Designing a nanobody against a YchJ-like protein

The target is a bacterial YchJ-like middle NTF2-like domain-containing protein, or possibly one domain of it.

Target sequence: MAGCYCGSGVAYESCCGPIHEGAAKADTAEKLMRARYSAFGARKAEFLHQSLHPDHRHDHDIEATRRWAENAEWLGLQIVDVQGGGEADEEGSVEFIATYKEGGMVRPHHEISRFLKQDGDWYFVDGQLVVPKTEKRHQPKVGRNDPCPCGSGKKYKKCCGV

Starting nanobody: QVQLQESGGGLVQAGGSLRLSCAASGRTFSILEIGWFRQAPGKEREFVATVLIVFRSYVYADFVKGRFTLSRDNAKNMVYLQMNSLKPEDTAVYYCGAGKDSNNDQSYTAIDYWGQGTQVTVSS

Predicted complex (target, then binder):
Amino acid sequence: MAGCYCGSGVAYESCCGPIHEGAAKADTAEKLMRARYSAFGARKAEFLHQSLHPDHRHDHDIEATRRWAENAEWLGLQIVDVQGGGEADEEGSVEFIATYKEGGMVRPHHEISRFLKQDGDWYFVDGQLVVPKTEKRHQPKVGRNDPCPCGSGKKYKKCCGV
Amino acid sequence: QVQLQESGGGLVQAGGSLRLSCAASGRTFSILEIGWFRQAPGKEREFVATVLIVFRSYVYADFVKGRFTLSRDNAKNMVYLQMNSLKPEDTAVYYCGAGKDSNNDQSYTAIDYWGQGTQVTVSS
Repeated sequence: MAGCYCGSGVAYESCCGPIHEGAAKADTAEKLMRARYSAFGARKAEFLHQSLHPDHRHDHDIEATRRWAENAEWLGLQIVDVQGGGEADEEGSVEFIATYKEGGMVRPHHEISRFLKQDGDWYFVDGQLVVPKTEKRHQPKVGRNDPCPCGSGKKYKKCCGV
Repeated sequence: QVQLQESGGGLVQAGGSLRLSCAASGRTFSILEIGWFRQAPGKEREFVATVLIVFRSYVYADFVKGRFTLSRDNAKNMVYLQMNSLKPEDTAVYYCGAGKDSNNDQSYTAIDYWGQGTQVTVSS
């Protein structure tokens, strides 16, 4: 592997690997975000569980996480913006775009994630999706014979595709 | 094979609150997105709120921002929608929907499983 899944340009074994194995800590929110993304590609579901803030770990489905990590192809990570989350901070957020392939479809995941430091360690809390503006939320591509997206039960060519 | 069953709908005065529940059963391990949609008579089913389970990413429709909160209890296979400050225009049948893909386009076409729906009526 020429570089880490997180797109740092450094080999995995010198970037996110030590963090996944517990030999190093992510000392910033951005570094934790990169390590969490890499954990999907490296199939480190336990790291994804343990890096959740303790108050938010209760509803984590680690087996769903494991299955999804194994069934998707992880194509890239772009850090868009970082607010706070430095070594001296107690809170931070990271805006990113993750790209993955699932079921033959390449999908972007654009999110602003929240991070908190507790007892000197950074944790992921939750995220909010960044969605396109309301005038165009990407219309589904629909074949003429596909079910109509309006929910009518008719084929597209006989409903909305006229 | 996933079954979804909603509860918690009813009649409430404007400004009031309701909490909707969705019980998921069957092969729930295949679900990657779950949440709520609604449909008023004569209107298209519209997105309300979902969570992408693996990312723990929450998204809400603009019209419900600040009034509704989506939450989960994974141990019970439950998803909740806490609805506060309800308005007459929130009147609709509310559906729990679940998808096998982590779809982020907020479209009902990405939903693979639906509940039967629960009626919410907000009186003025």

Residues are numbered sequentially along each chain, not by an antibody scheme. All structures and binding effects here are computed, not measured.

The site includes an aromatic patch formed by target Phe40, Trp68, Trp74, Tyr100 and His109, a strand running from Phe124 to Leu129, and a loop carrying Asp59. The starting nanobody meets it mostly through CDR2, the second of its three binding loops. Each mutant is compared with the working design, the best so far, which is initially the starting nanobody.

Q: What happens with threonine in place of binder Val54 and asparagine in place of Tyr58? The valine rests against target Phe40, Thr65 and Trp68, while the tyrosine touches target Asp126 and pairs its backbone with Gly127 and Leu129.

A: The mutant ranks far lower, and no reliable pose emerges. A hydroxyl may suit the aromatic patch poorly, and asparagine offers less packing surface, but the effects cannot be separated.

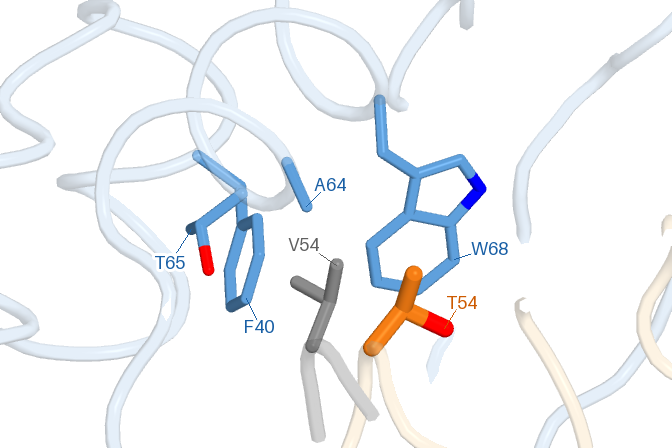
Threonine (orange) in place of binder Val54 (gray), with target Phe40, Ala64, Thr65 and Trp68 (blue). The close-ups each come from a single predicted structure, whose polar contacts are dashed; the description keeps to bonds found in a majority of the models.

Q: Binder Lys100, in CDR3, has no lasting target contact. What does leucine in its place do?

A: Predicted binding is essentially unchanged, and the swap is not kept. Leucine also finds no partner, which probably explains why losing the charge matters little.

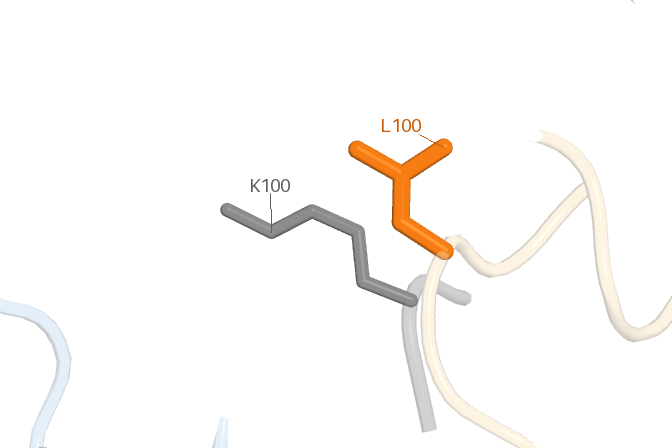
Leucine in place of binder Lys100, with no target residue close enough to draw.

Q: How about proline in place of binder Tyr108, another CDR3 residue without a steady partner?

A: The swap is predicted to be tolerated but is not adopted. Proline makes no steady contact either, and the loop seems to accommodate its restricted backbone.

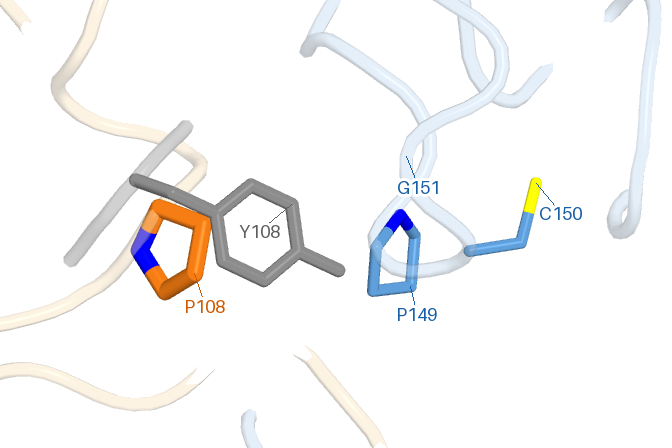
Proline in place of binder Tyr108, near target Pro149, Cys150 and Gly151.

Q: And phenylalanine in place of that same unengaged Tyr108?

A: It ranks about the same, so tyrosine stays. The ring remains unengaged, and a new hydrogen bond from binder Ser102 to target Tyr100 brings no evident benefit.

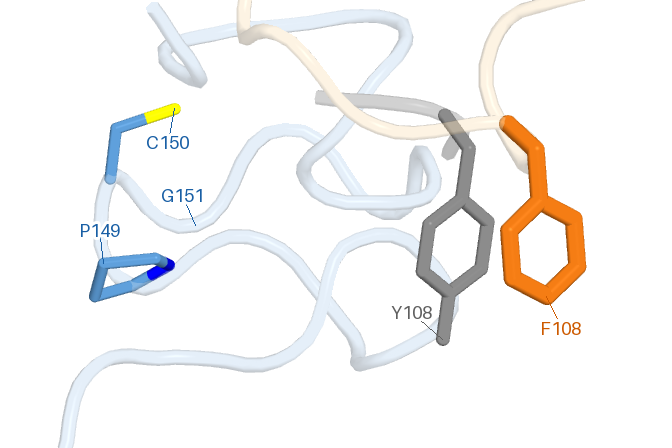
Phenylalanine in place of binder Tyr108, near target Pro149, Cys150 and Gly151.

Q: Binder Phe55 nestles in the aromatic patch, and Ser102 leans on target Trp68. What follows from tyrosine in place of Phe55 and asparagine in place of Ser102?

A: Predicted binding is greatly reduced, and the nanobody cannot be placed with confidence. Burying tyrosine's hydroxyl among the rings could be costly, though this mutant alone cannot assign the blame.

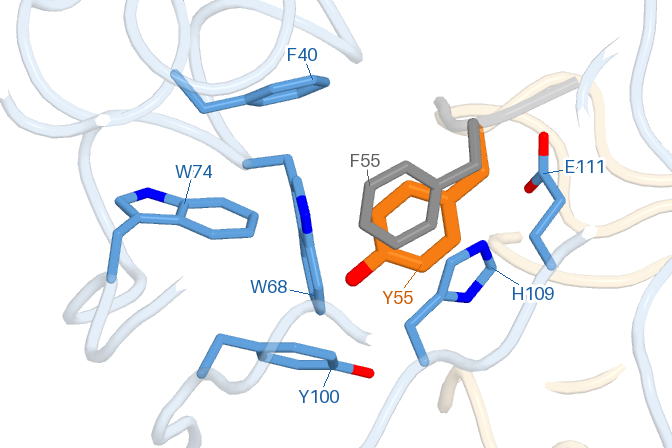
Tyrosine in place of binder Phe55, with target Phe40, Trp68, Trp74, Tyr100 and His109.

Q: What about glutamate in place of binder Asp105, which has no regular contact from its spot in CDR3?

A: The predicted effect is neutral, and aspartate stays. The longer acid only grazes target Lys141 and Arg144, apparently too loosely for a useful salt bridge.

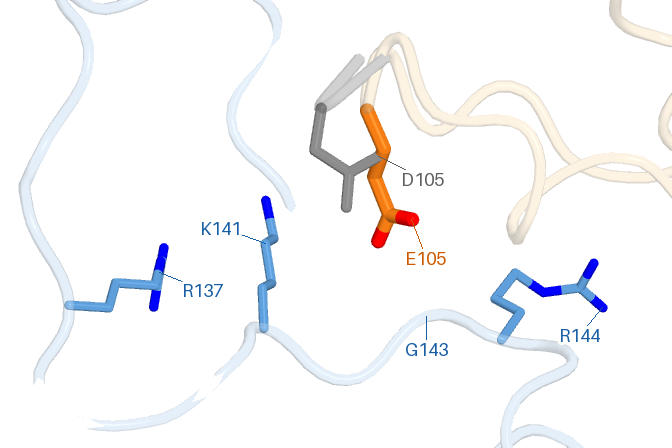
Glutamate in place of binder Asp105, with target Arg137, Lys141, Gly143 and Arg144.

Q: Binder Ser30, in CDR1, just brushes target Arg67. How does tryptophan in its place fare?

A: It ranks roughly level and is not retained. Even this large ring merely brushes Arg67, while binder Asn74 gains a backbone hydrogen bond to target Asp59.

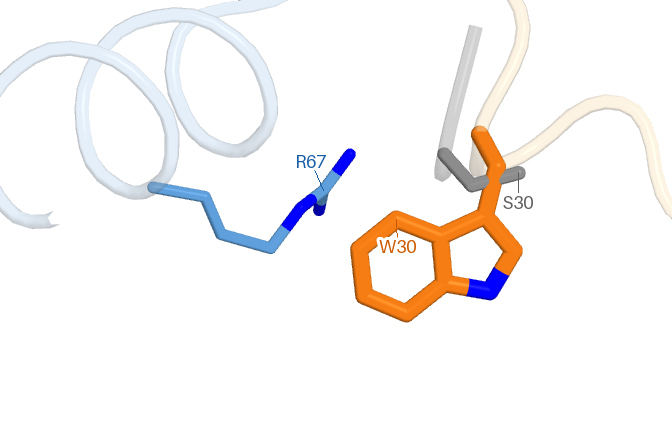
Tryptophan in place of binder Ser30, beside target Arg67.

Q: What comes of aspartate in place of binder Leu52, a CDR2 residue lying against target Leu129?

A: The modelled interaction gets weaker, with no dependable pose. A charged group is probably a poor substitute in a hydrophobic contact between leucines.

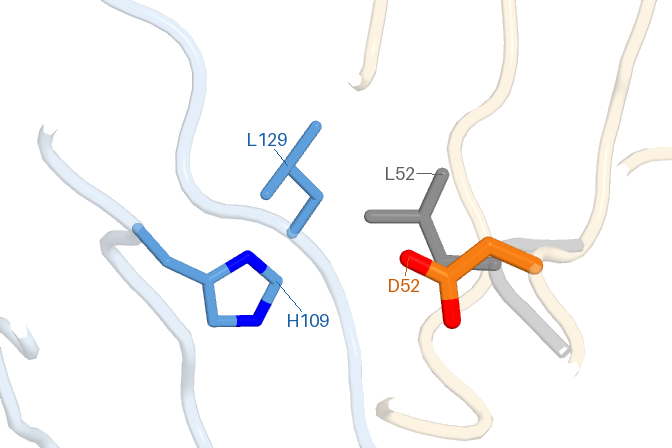
Aspartate in place of binder Leu52, with target His109 and Leu129.

Q: Binder Ser57 hydrogen-bonds to target His109 and Glu111 and touches Leu129, while binder Asp101 has no steady partner. What do alanine in place of Ser57 and glutamate in place of Asp101 do?

A: Predicted binding is improved, and both swaps enter the working design. Alanine sits against target Glu111 and Leu129, and glutamate forms a salt bridge with target Arg107, although binder Phe55 loses touch with target Phe40. The acid's extra reach may help, as may removing a confined hydroxyl, but neither swap is isolated.

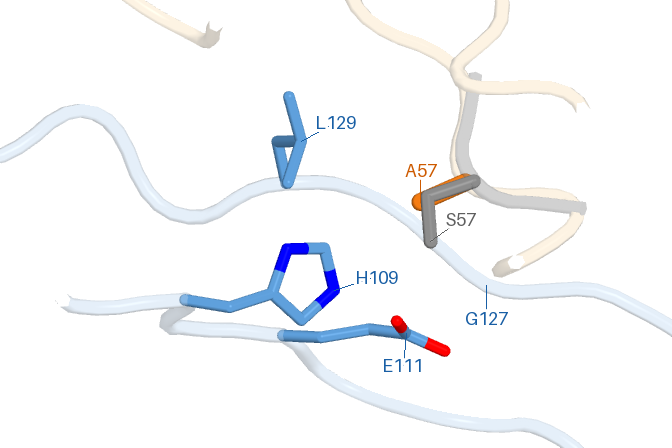
Alanine in place of binder Ser57, with target His109, Glu111, Gly127 and Leu129.

Q: In CDR3, binder Lys100 skims target Glu102, and binder Thr109 skims target Asn145. What about phenylalanine in place of Lys100 with proline in place of Thr109?

A: This mutant ranks lower. The pose shifts, bringing binder Pro109, Glu33 and Phe47 into contact with target Arg137, while the new phenylalanine finds no partner. Binder Ser102 lets go of target Trp68 and Tyr100, and binder Asn104 of target Pro108, losses that may outweigh the gains.

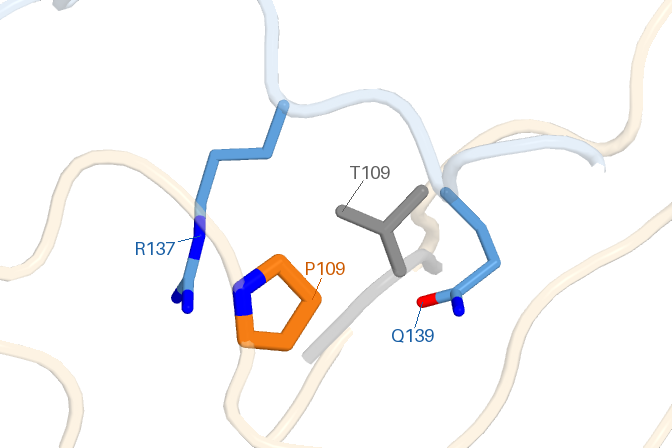
Proline in place of binder Thr109, with the old binder laid onto the new pose near target Arg137 and Gln139.

Q: Binder Phe29, in CDR1, lies against target Arg67 and hydrogen-bonds to it through the backbone. What does serine in its place do?

A: Predicted binding is about unchanged, and phenylalanine stays. Serine only grazes target Asp61, Ala64 and Arg67, suggesting that the ring contributes little. Elsewhere, binder Asn74 gains a bond to the target's Asp59 backbone, and binder Arg56 loses contact with target Leu52.

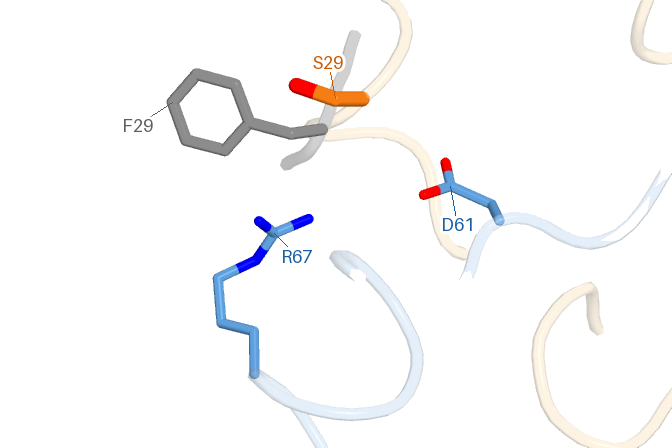
Serine in place of binder Phe29, with target Asp61 and Arg67.

Q: How does the binder fare with valine in place of Phe55 and leucine in place of Tyr58? The old residues engage the target's aromatic patch and strand, respectively.

A: The predicted effect is strongly negative. Valine touches target Phe40 and Trp68 but misses Trp74, Tyr100 and His109, and leucine keeps only the backbone pairing with target Gly127. Among other rearrangements, binder Leu52 parts from target Leu129. An underfilled patch and a loosened strand may both contribute.

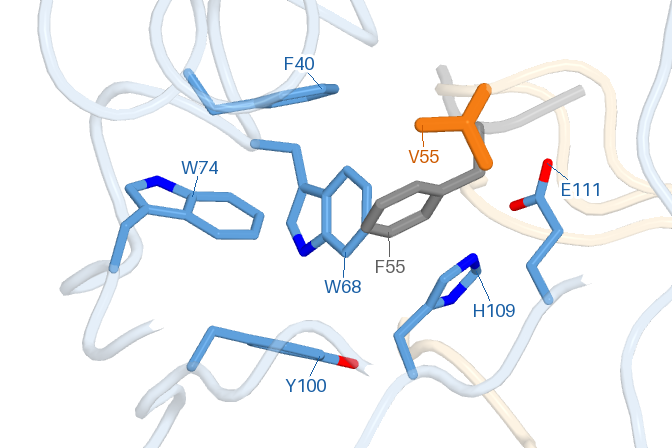
Valine in place of binder Phe55, with target Phe40, Trp68, Trp74, Tyr100 and His109.

Q: Binder Ala57 touches target Glu111 and Leu129, and binder Lys100 skims target Glu102. What happens with serine in place of Ala57 and asparagine in place of Lys100?

A: Predicted binding is reduced. Serine regains its hydrogen bonds to target His109 and Glu111, while asparagine makes no steady contact. Those bonds may not repay the cost of stripping water from the hydroxyl, though asparagine could share responsibility.

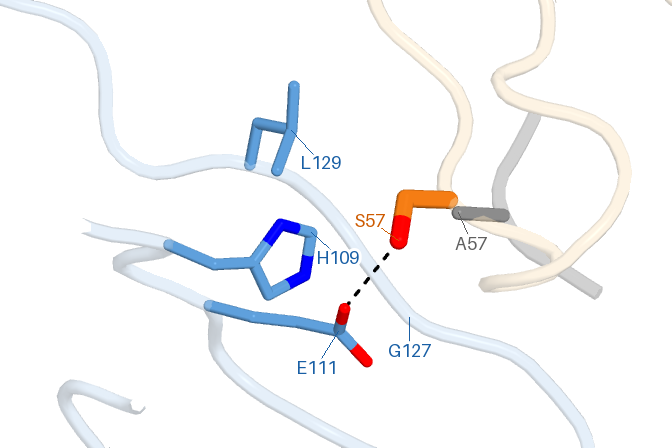
Serine in place of binder Ala57, with target His109, Glu111, Gly127 and Leu129.

Q: What about asparagine in place of binder Ser102 on its own? The serine leans on target Trp68 and makes a backbone hydrogen bond to target Tyr100.

A: The modelled interaction gets stronger, and the swap joins the working design. The residue trades its old contacts for a backbone hydrogen bond to target Arg107, and binder Asn74 now touches target Asp61. CDR3 may be better seated this way. The result also casts suspicion on Tyr55 in the earlier paired swap, although the surrounding sequence differs.

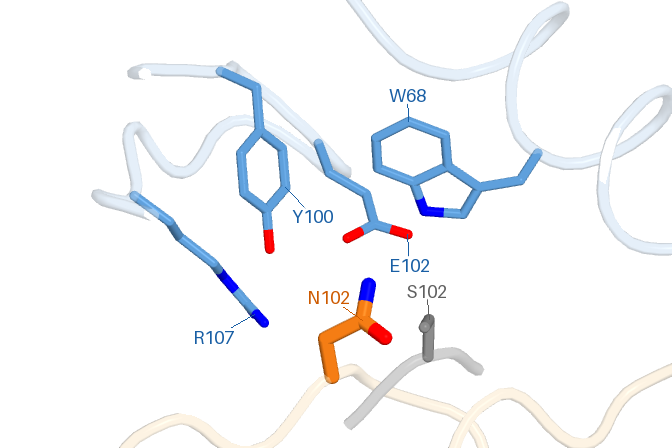
Asparagine in place of binder Ser102, with target Trp68, Tyr100, Glu102 and Arg107.

Q: In this working design, binder Phe29 still rests on target Arg67 and bonds to it. What does serine in its place do now?

A: The swap is again predicted to be tolerated and is not kept. Only a faint contact with Arg67 survives, so this grip appears dispensable.

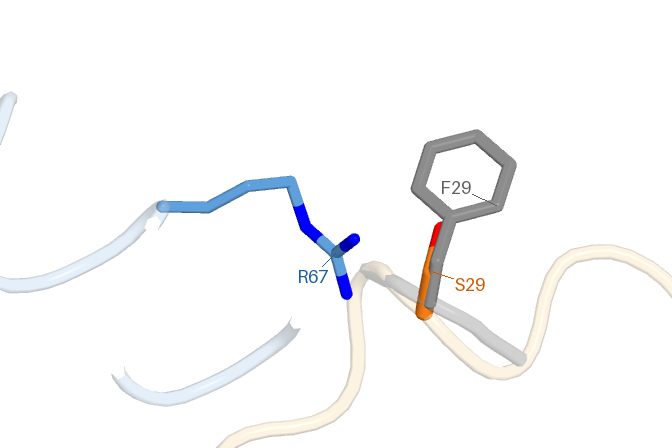
Serine in place of binder Phe29, beside target Arg67.

Q: What if serine in place of binder Phe29, the partner of target Arg67, comes with arginine in place of binder Ala110, which has no steady contact?

A: The pair is predicted to be damaging. Serine keeps the backbone bond to Arg67, but the new arginine lies close to target Arg107. Since serine alone is neutral, repulsion between positive charges is the likely cause.

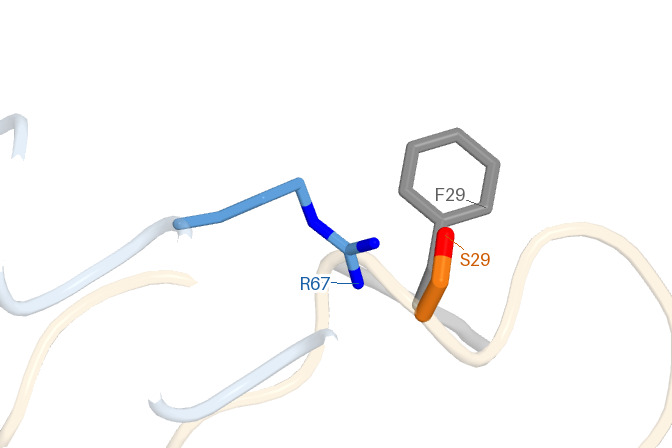
Serine in place of binder Phe29, shown with target Arg67.

Q: Binder Arg56 touches target Leu52 and Phe124, forms a salt bridge with Asp59, and hydrogen-bonds to the target backbone at His56, Val125 and Gly127. What does glycine in its place do?

A: The mutant ranks far lower. Glycine scarcely reaches target Leu52 and Phe124, binder Tyr58 loses target Asp126 and Leu129, and binder Asn102 loses target Arg107. New packing by binder Phe55 and Arg72 does not compensate. Arg56 probably anchors CDR2, and glycine's flexibility may loosen the loop further.

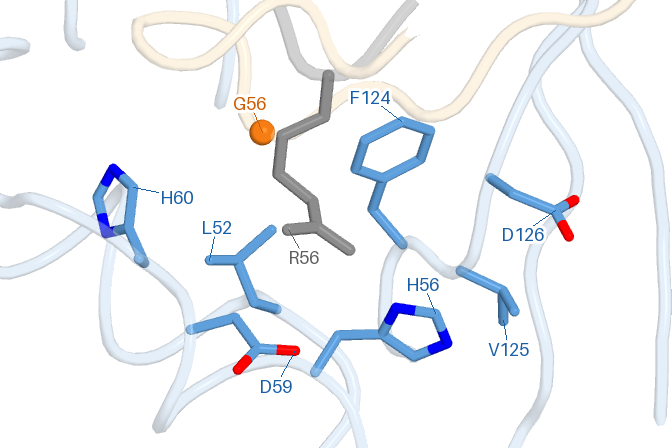
Glycine in place of binder Arg56, with target Leu52, His56, Asp59, Phe124 and Val125.

Q: Binder Lys100 now has no steady partner, while Thr109 lies along target Lys141, Val142 and Gly143. What follows from leucine in place of Lys100 and serine in place of Thr109?

A: Predicted binding is essentially unchanged, and neither swap is kept. Leucine stays unengaged, while serine touches target Gly143 and gains backbone hydrogen bonding with Asn145, perhaps offsetting the lost packing.

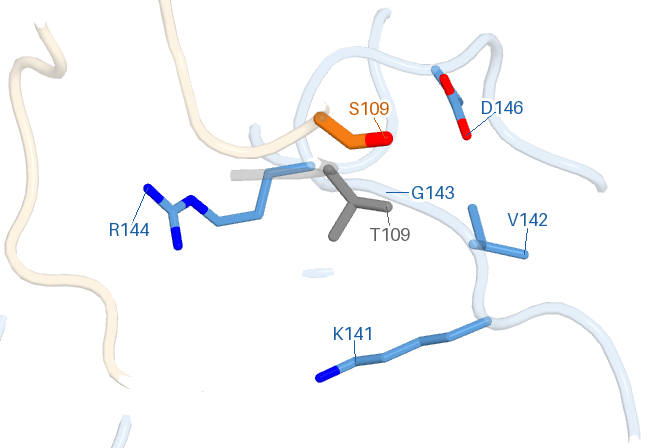
Serine in place of binder Thr109, with target Lys141, Val142, Gly143, Arg144 and Asp146.

The best design overall has alanine in place of Ser57, glutamate in place of Asp101 and asparagine in place of Ser102. It ranks far higher than the start, and its interface is predicted with moderate confidence.

Final nanobody: QVQLQESGGGLVQAGGSLRLSCAASGRTFSILEIGWFRQAPGKEREFVATVLIVFRAYVYADFVKGRFTLSRDNAKNMVYLQMNSLKPEDTAVYYCGAGKENNNDQSYTAIDYWGQGTQVTVSS

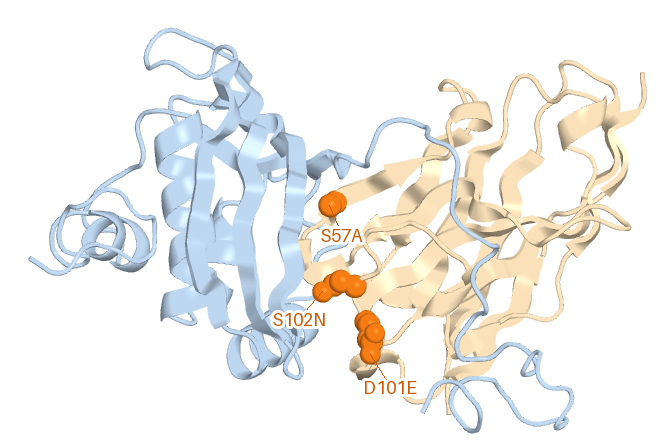
The final complex, with the target pale blue, the binder pale orange and the changed side chains as orange spheres.

The predictions favor a binder built around CDR2. Binder Arg56 has the clearest support, its long, positive side chain reaching target Asp59 and nearby backbone. Hydrophobic leucine suits binder position 52, against target Leu129. Binder Val54 and Phe55 on the aromatic patch, small nonpolar Ala57, and Tyr58 along the strand also appear preferred, though that evidence comes from paired swaps.

In CDR3, the predictions favor engaging target Arg107 through binder Glu101, which also reaches target Arg144 in the final model, and through the backbone of Asn102. Binder positions 29, 30, 100, 105 and 108 tolerate the single swaps tried, without gain. The changes to avoid are removing the side chain of binder Arg56 or putting an acid at 52, and probably also adding hydroxyls at 54 or 55, shrinking the aromatics at 55 and 58, or placing a positive charge beside target Arg107.